Researcher: The target is the phosphocarrier protein HPr from a Planctomycetaceae bacterium, and the binder is a 64-residue minibinder.

Target sequence: MTAATQELPQGPGPLTARRRVVFTRASGLHLRPADQLVRRAAAFQADIWLEGPGGRASGKSLLDLMVLAAACGTMLEIEARGPDAEEAVAALAALIGTGFEASEEGGHYAR

Starting binder: MSERKRFLKEKLLDLIRYAIENFDKNDPEAHFIADALKKDVRVRFPDDPEAREAIERLVRKLSQ

Backbone model:
Amino acid sequence: MTAATQELPQGPGPLTARRRVVFTRASGLHLRPADQLVRRAAAFQADIWLEGPGGRASGKSLLDLMVLAAACGTMLEIEARGPDAEEAVAALAALIGTGFEASEEGGHYAR
Amino acid sequence: MSERKRFLKEKLLDLIRYAIENFDKNDPEAHFIADALKKDVRVRFPDDPEAREAIERLVRKLSQ
Repeated sequence: MTAATQELPQGPGPLTARRRVVFTRASGLHLRPADQLVRRAAAFQADIWLEGPGGRASGKSLLDLMVLAAACGTMLEIEARGPDAEEAVAALAALIGTGFEASEEGGHYAR
Repeated sequence: MSERKRFLKEKLLDLIRYAIENFDKNDPEAHFIADALKKDVRVRFPDDPEAREAIERLVRKLSQ
């Protein structure tokens, strides 16, 4: 009954990935890095959440991320669920862990 | 409106105000940020005139 006719994409099925990362940006998760995070998360099919001392936020909602308000040194747990969950947590962990300096190719700076 | 939702509205208005004061149309990321805030207004506060007026002011500033 549930296999072939899911009304949603098949993506939020069996795959869940989690990754812990320390937020390393000295100036914190202000509006510009939060926007970068939202845009990176939007490239993935998976549902994405970040959890820290300030609560749980959707990685695809700018408002949620601004409420999360991660400071430098904050431990975050990234959780993703969907067909590309592992890739999603890896990409976001890299972005967060490098303090948003990891955008060597795919950023808004691509031609 | 619930206490959580009011908190979210105040945060959203603060972010919009910050953007109005600190971004202009020459900022390469300004339109992405405005679009994201506009989405949050539309999804979370669809019938809130204060939020609507705030986001409209931001959008107009970036369109000049």

What is the site like?

Modeller: It is mostly helical. The target offers a hydrophobic patch of Leu31, Leu62, Leu63, Met66 and Val67, charged Arg32, Asp35, Arg39 and Asp64, and a loop carrying Lys60 and Ser61. The structures and the effects on binding are all computed, not measured.

Researcher: Each mutant is compared with the template, the best design so far. What does R44Q, in the binder's second helix, do?

Modeller: It gives a predicted gain. Arg44 forms a salt bridge with target Asp64, whereas Gln44 hydrogen-bonds to both Asp64 and Ser61. Binder Asp40 also gains a bond to the backbone of target Leu62, and binder Phe45 meets target Leu63. The shorter amide may let this region settle closer. This mutant becomes the template.

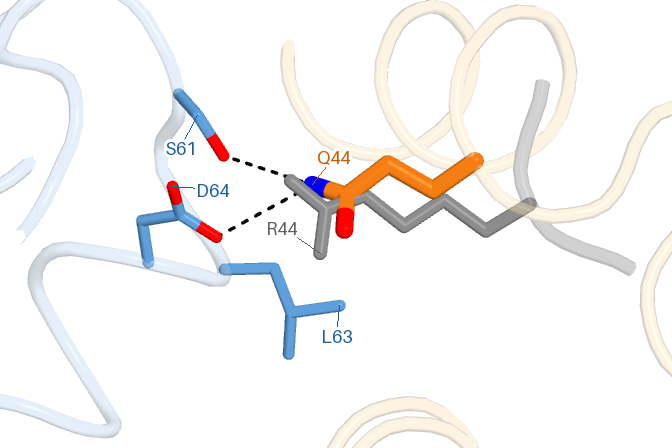
R44Q near target Ser61, Leu63 and Asp64, with the old side chain gray, the new one orange and target residues blue. The close-ups each come from a single predicted structure, whose polar contacts are dashed; the description keeps to bonds found in a majority of the models.

Researcher: And Y18D/L37T?

Modeller: A large predicted loss. In the template, Tyr18 of the first helix rests on target Leu31, and Leu37 of the second on target Leu62. The mutant has no reliable placement. Both substitutions trade hydrophobic bulk for polarity, and either could be responsible.

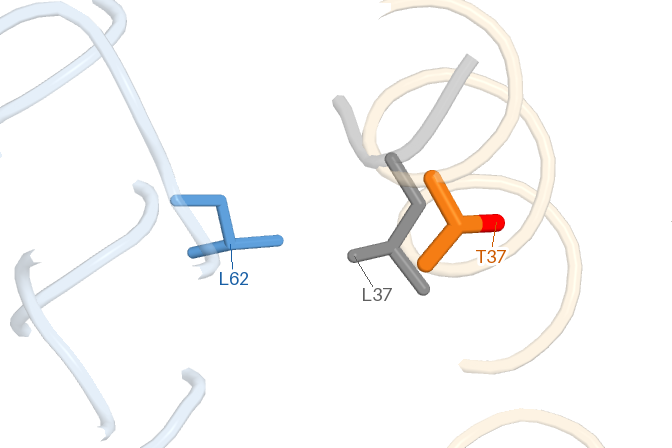
L37T beside target Leu62.

Researcher: What about K11F in the first helix?

Modeller: It is expected to reduce affinity sharply. Lys11 lies against target Leu63, Met66 and Val67, while Phe11 yields no dependable complex. Lysine's flexible carbon chain can cover a hydrophobic surface with its charge left in water, and a rigid ring may not fit the same space.

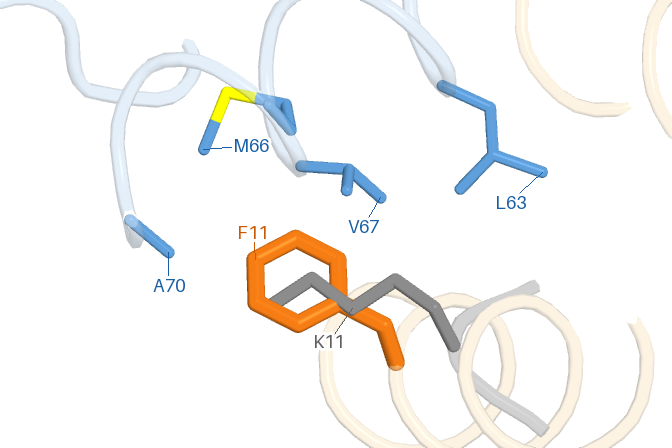
K11F with target Leu63, Met66, Val67 and Ala70.

Researcher: How does E29D fare, in the second helix?

Modeller: It is predicted to be beneficial. Glu29 pairs with target Arg32, and Asp29 pairs with both Arg32 and Arg39. The extra salt bridge apparently outweighs sitting near the like charge of target Asp35. The template now includes Asp29.

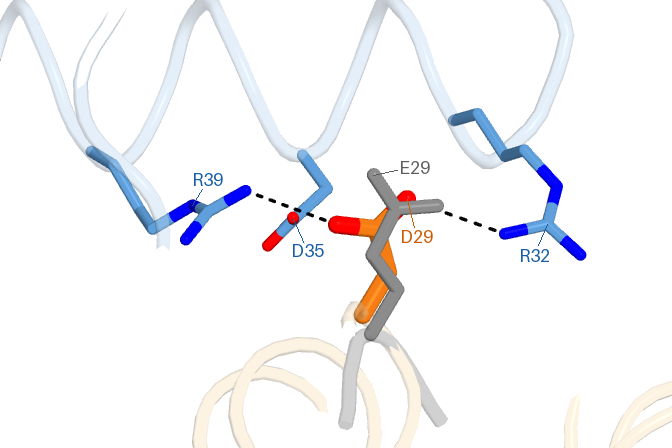
E29D with target Arg32, Asp35 and Arg39.

Researcher: And F45L, in the loop after that helix?

Modeller: That is a predicted loss. Phe45 only grazes target Leu63, and Leu45 makes no consistent contact, although binder Arg4 gains a salt bridge to target Asp64. So slight a contact hardly explains the result; the ring may also support the binder's fold.

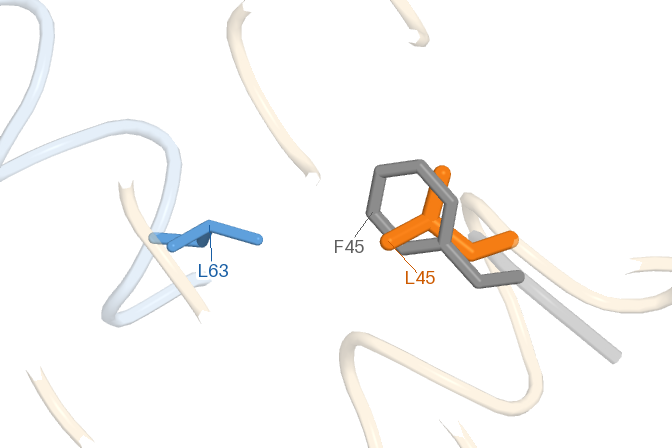
F45L beside target Leu63.

Researcher: What happens with L8I/L15A in the first helix?

Modeller: The pair is predicted to be strongly deleterious. Leu8 covers target Leu63 and Leu15 covers target Met66, and the mutant cannot be placed with confidence. Isoleucine branches closer to the backbone and alanine removes bulk, but their effects cannot be separated here.

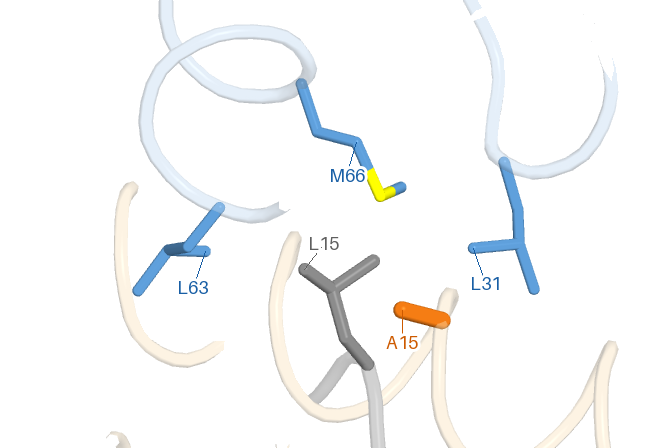
L15A with target Leu31, Leu63 and Met66.

Researcher: What of I33R in the second helix?

Modeller: The predicted loss is large. Ile33 sits against target Leu31 and Asp35. Arg33 keeps the Leu31 contact and forms a salt bridge with Asp35, and there is some new packing elsewhere. However, binder Phe23 leaves target Leu31 and Arg32, and binder Asp27 loses its salt bridge to Arg32. The long side chain seems to displace that binder loop.

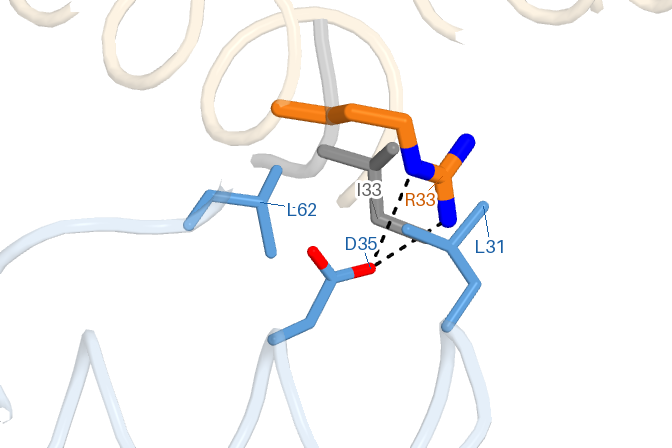
I33R with target Leu31, Asp35 and Leu62.

Researcher: And K39L, further along that helix?

Modeller: It is expected to reduce affinity. Binder Lys39 hydrogen-bonds to the backbone of target Lys60. Leucine has no side-chain donor and makes no lasting contact, which probably accounts for the loss.

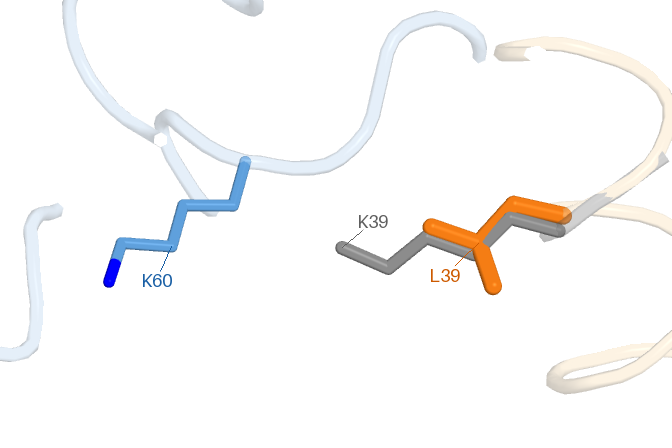
K39L beside target Lys60.

Researcher: What does L37F do?

Modeller: It is predicted to be neutral. Leu37 contacts target Leu62, and Phe37 reaches target Leu31 as well. There appears to be room for a larger hydrophobic group, but no advantage, so the template keeps leucine.

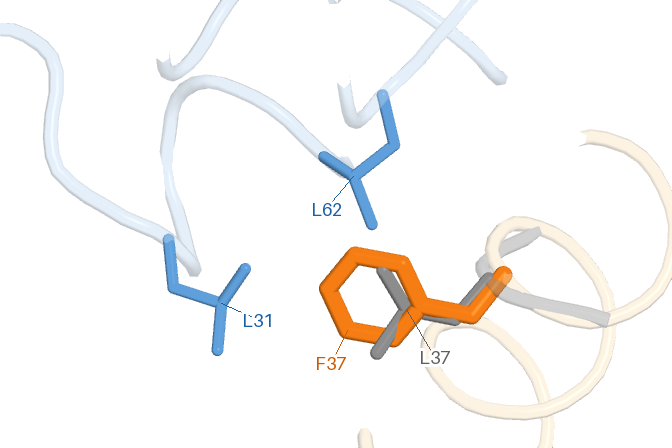
L37F with target Leu31 and Leu62.

Researcher: And L37K?

Modeller: It is expected to reduce affinity greatly. Leucine's contact with target Leu62 gives way to a complex with no trustworthy arrangement. Burying a charge against that hydrophobic side chain is probably costly.

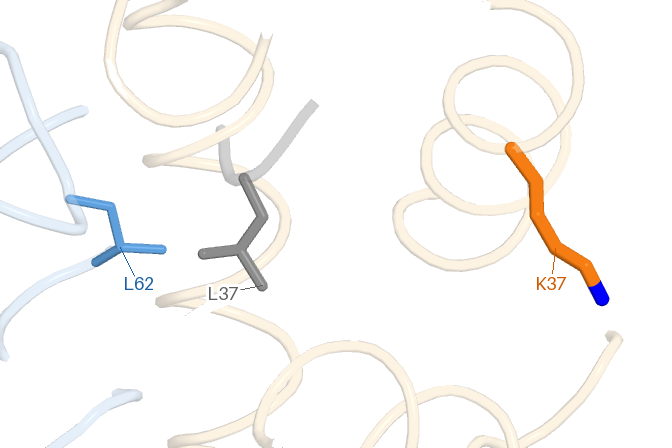
L37K beside target Leu62, with the variant laid onto the template's pose.

Researcher: How about I33Y?

Modeller: It brings a large predicted loss. Ile33 fits against target Leu31 and Asp35, but with tyrosine no convincing pose emerges. Together with the arginine result, this suggests too little room for a much bigger side chain.

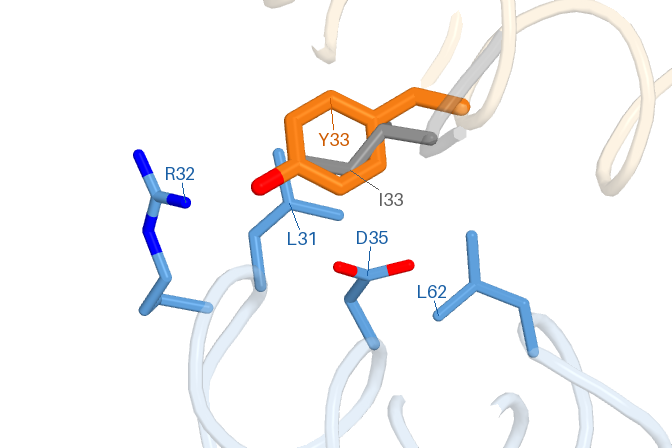
I33Y with target Leu31, Arg32, Asp35 and Leu62.

Researcher: What comes of F32S/A36G in the second helix?

Modeller: The pair is expected to enhance affinity. Binder Phe32 leans on target Arg39, while Ser32 keeps that contact and hydrogen-bonds to both Arg39 and Asp35. Ala36 rests on target Leu62, which Gly36 only brushes. A small hydroxyl plausibly suits the charged pair, though neither substitution can be credited alone. Both enter the template.

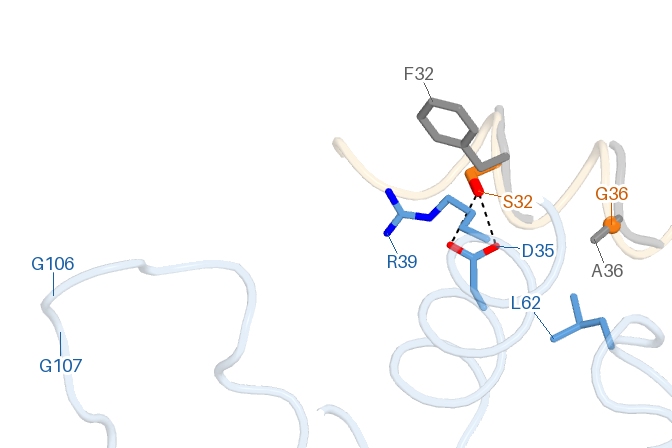
F32S/A36G with target Asp35, Arg39 and Leu62.

Researcher: And D29F?

Modeller: It is predicted to be deleterious. Asp29's salt bridges to target Arg32 and Arg39 are replaced by ring contacts with target Leu31, Arg32 and Asp35, and binder Phe23 loses Arg32. Binder Leu8, Leu15 and Ile33 gain hydrophobic contacts, but these seem not to repay the lost charge pairing.

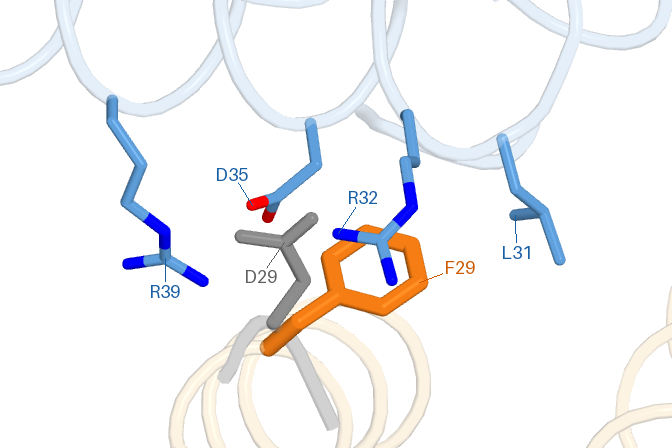
D29F with target Leu31, Arg32, Asp35 and Arg39.

Researcher: What about F23A, in the loop between the first two helices?

Modeller: Predicted affinity is essentially unchanged. Phe23 lies on target Leu31 and Arg32, whereas Ala23 just skims Tyr109 near the target's C-terminus. Binder Tyr18, Asn22 and Ile33 also pick up Tyr109, which may compensate for the missing ring. Phe23 stays in the template.

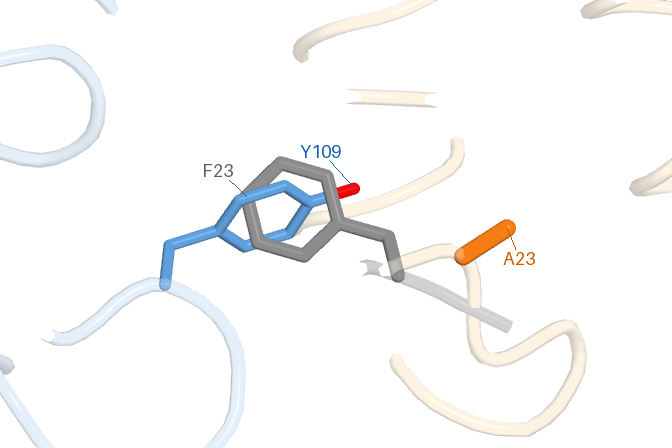
F23A near target Tyr109, with the old binder laid onto the new pose.

Researcher: How does D40N do, in the second helix?

Modeller: It shows a predicted loss. Asp40 hydrogen-bonds to target Ser61 and to the backbone of Leu62 and Leu63. Asn40 keeps all but the Leu62 bond, and binder Gln44 loses its bonds to target Ser61 and Asp64, with some packing gained elsewhere. A carboxylate accepts hydrogen bonds at both oxygens, which probably suits the backbone NH groups where this target helix begins.

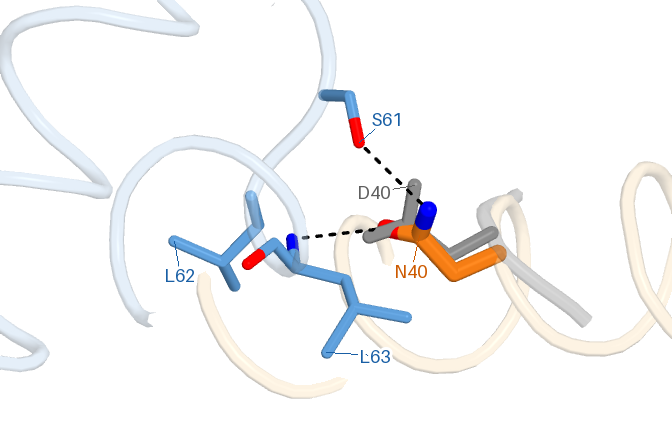
D40N with target Ser61, Leu62 and Leu63.

Researcher: And Q44L?

Modeller: Affinity is expected to fall. Gln44 bonds to target Ser61 and Asp64, while Leu44 makes only a glancing contact with target Leu63. Leucine is similar in size, so the missing amide is the likely cause.

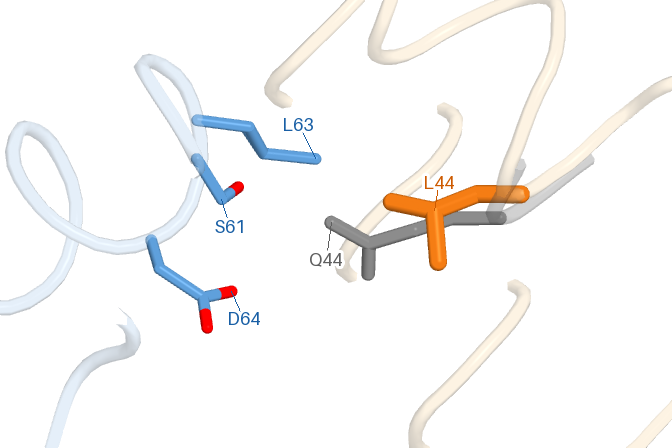
Q44L with target Ser61, Leu63 and Asp64.

Researcher: What does L15A/Q44N give?

Modeller: A large predicted loss. Ala15 still contacts target Met66, as Leu15 does, though with less side chain to offer. Asn44, one carbon shorter than glutamine, loses the bonds to target Ser61 and Asp64 and scarcely meets Leu63. Reduced bulk and reduced reach could both contribute.

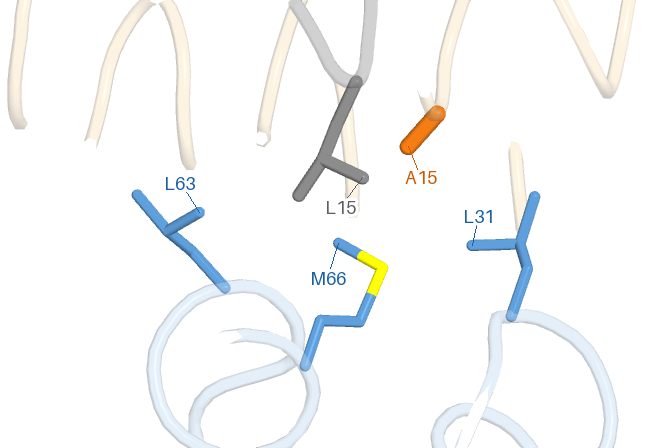
L15A with target Leu31, Leu63 and Met66.

Researcher: And L37N?

Modeller: It is predicted to be strongly deleterious. Leu37 shields target Leu62, and Asn37 leaves the binding mode uncertain. Since phenylalanine is tolerated and lysine is not, this position appears to need a nonpolar side chain.

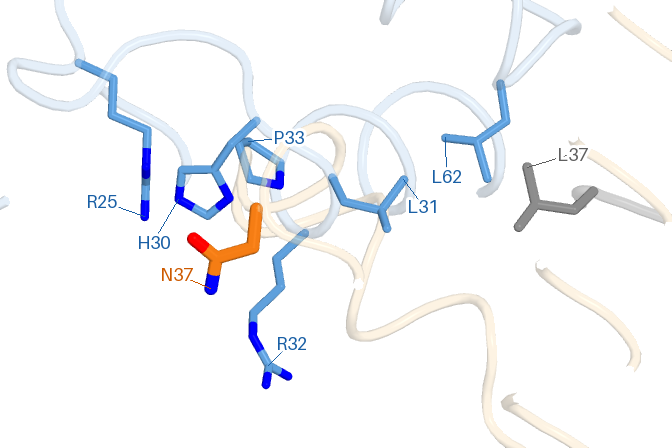
L37N near target Leu31 and Leu62, with the variant laid onto the template's pose.

Researcher: Which design is best overall?

Modeller: The one carrying E29D/F32S/A36G/R44Q. It has a confidently modelled interface and a large predicted gain over the start.

Final binder: MSERKRFLKEKLLDLIRYAIENFDKNDPDAHSIADGLKKDVRVQFPDDPEAREAIERLVRKLSQ

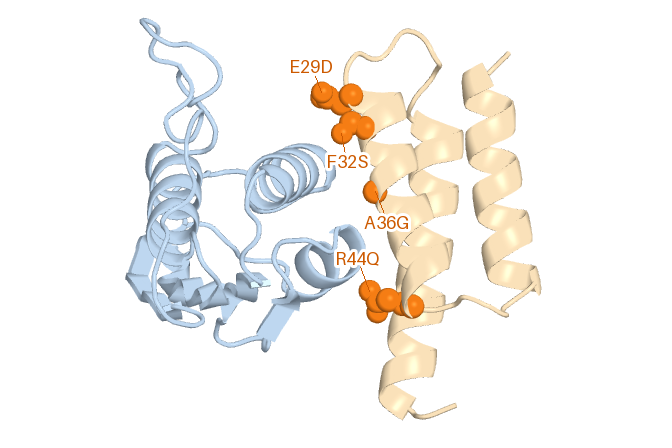
The final complex, with the target pale blue, the binder pale orange and the side chains that differ from the start as orange spheres.

Researcher: So what does this target want from a binder?

Modeller: The predictions favor well-fitted cover for its hydrophobic patch, flanked by precise polar contacts. On the binder, that means leucine or phenylalanine at 37, compact isoleucine at 33 and flexible lysine at 11. Leu8, Leu15 and Tyr18 also look worth keeping, although they change only in double mutants, as does little-exposed cover from Phe7 and Leu12 in the modelled interface, which no mutant tests.

Facing target Arg32, Asp35 and Arg39, the predictions favor binder Asp29, plus Ser32 together with Gly36. Around target Lys60 to Asp64, they favor binder Lys39, Asp40 and Gln44 for hydrogen bonding, with Phe45 alongside. They argue against polar or charged groups at 37, large side chains at 33, a ring at 11, and giving up the carboxylates at 29 and 40 or the long amide at 44.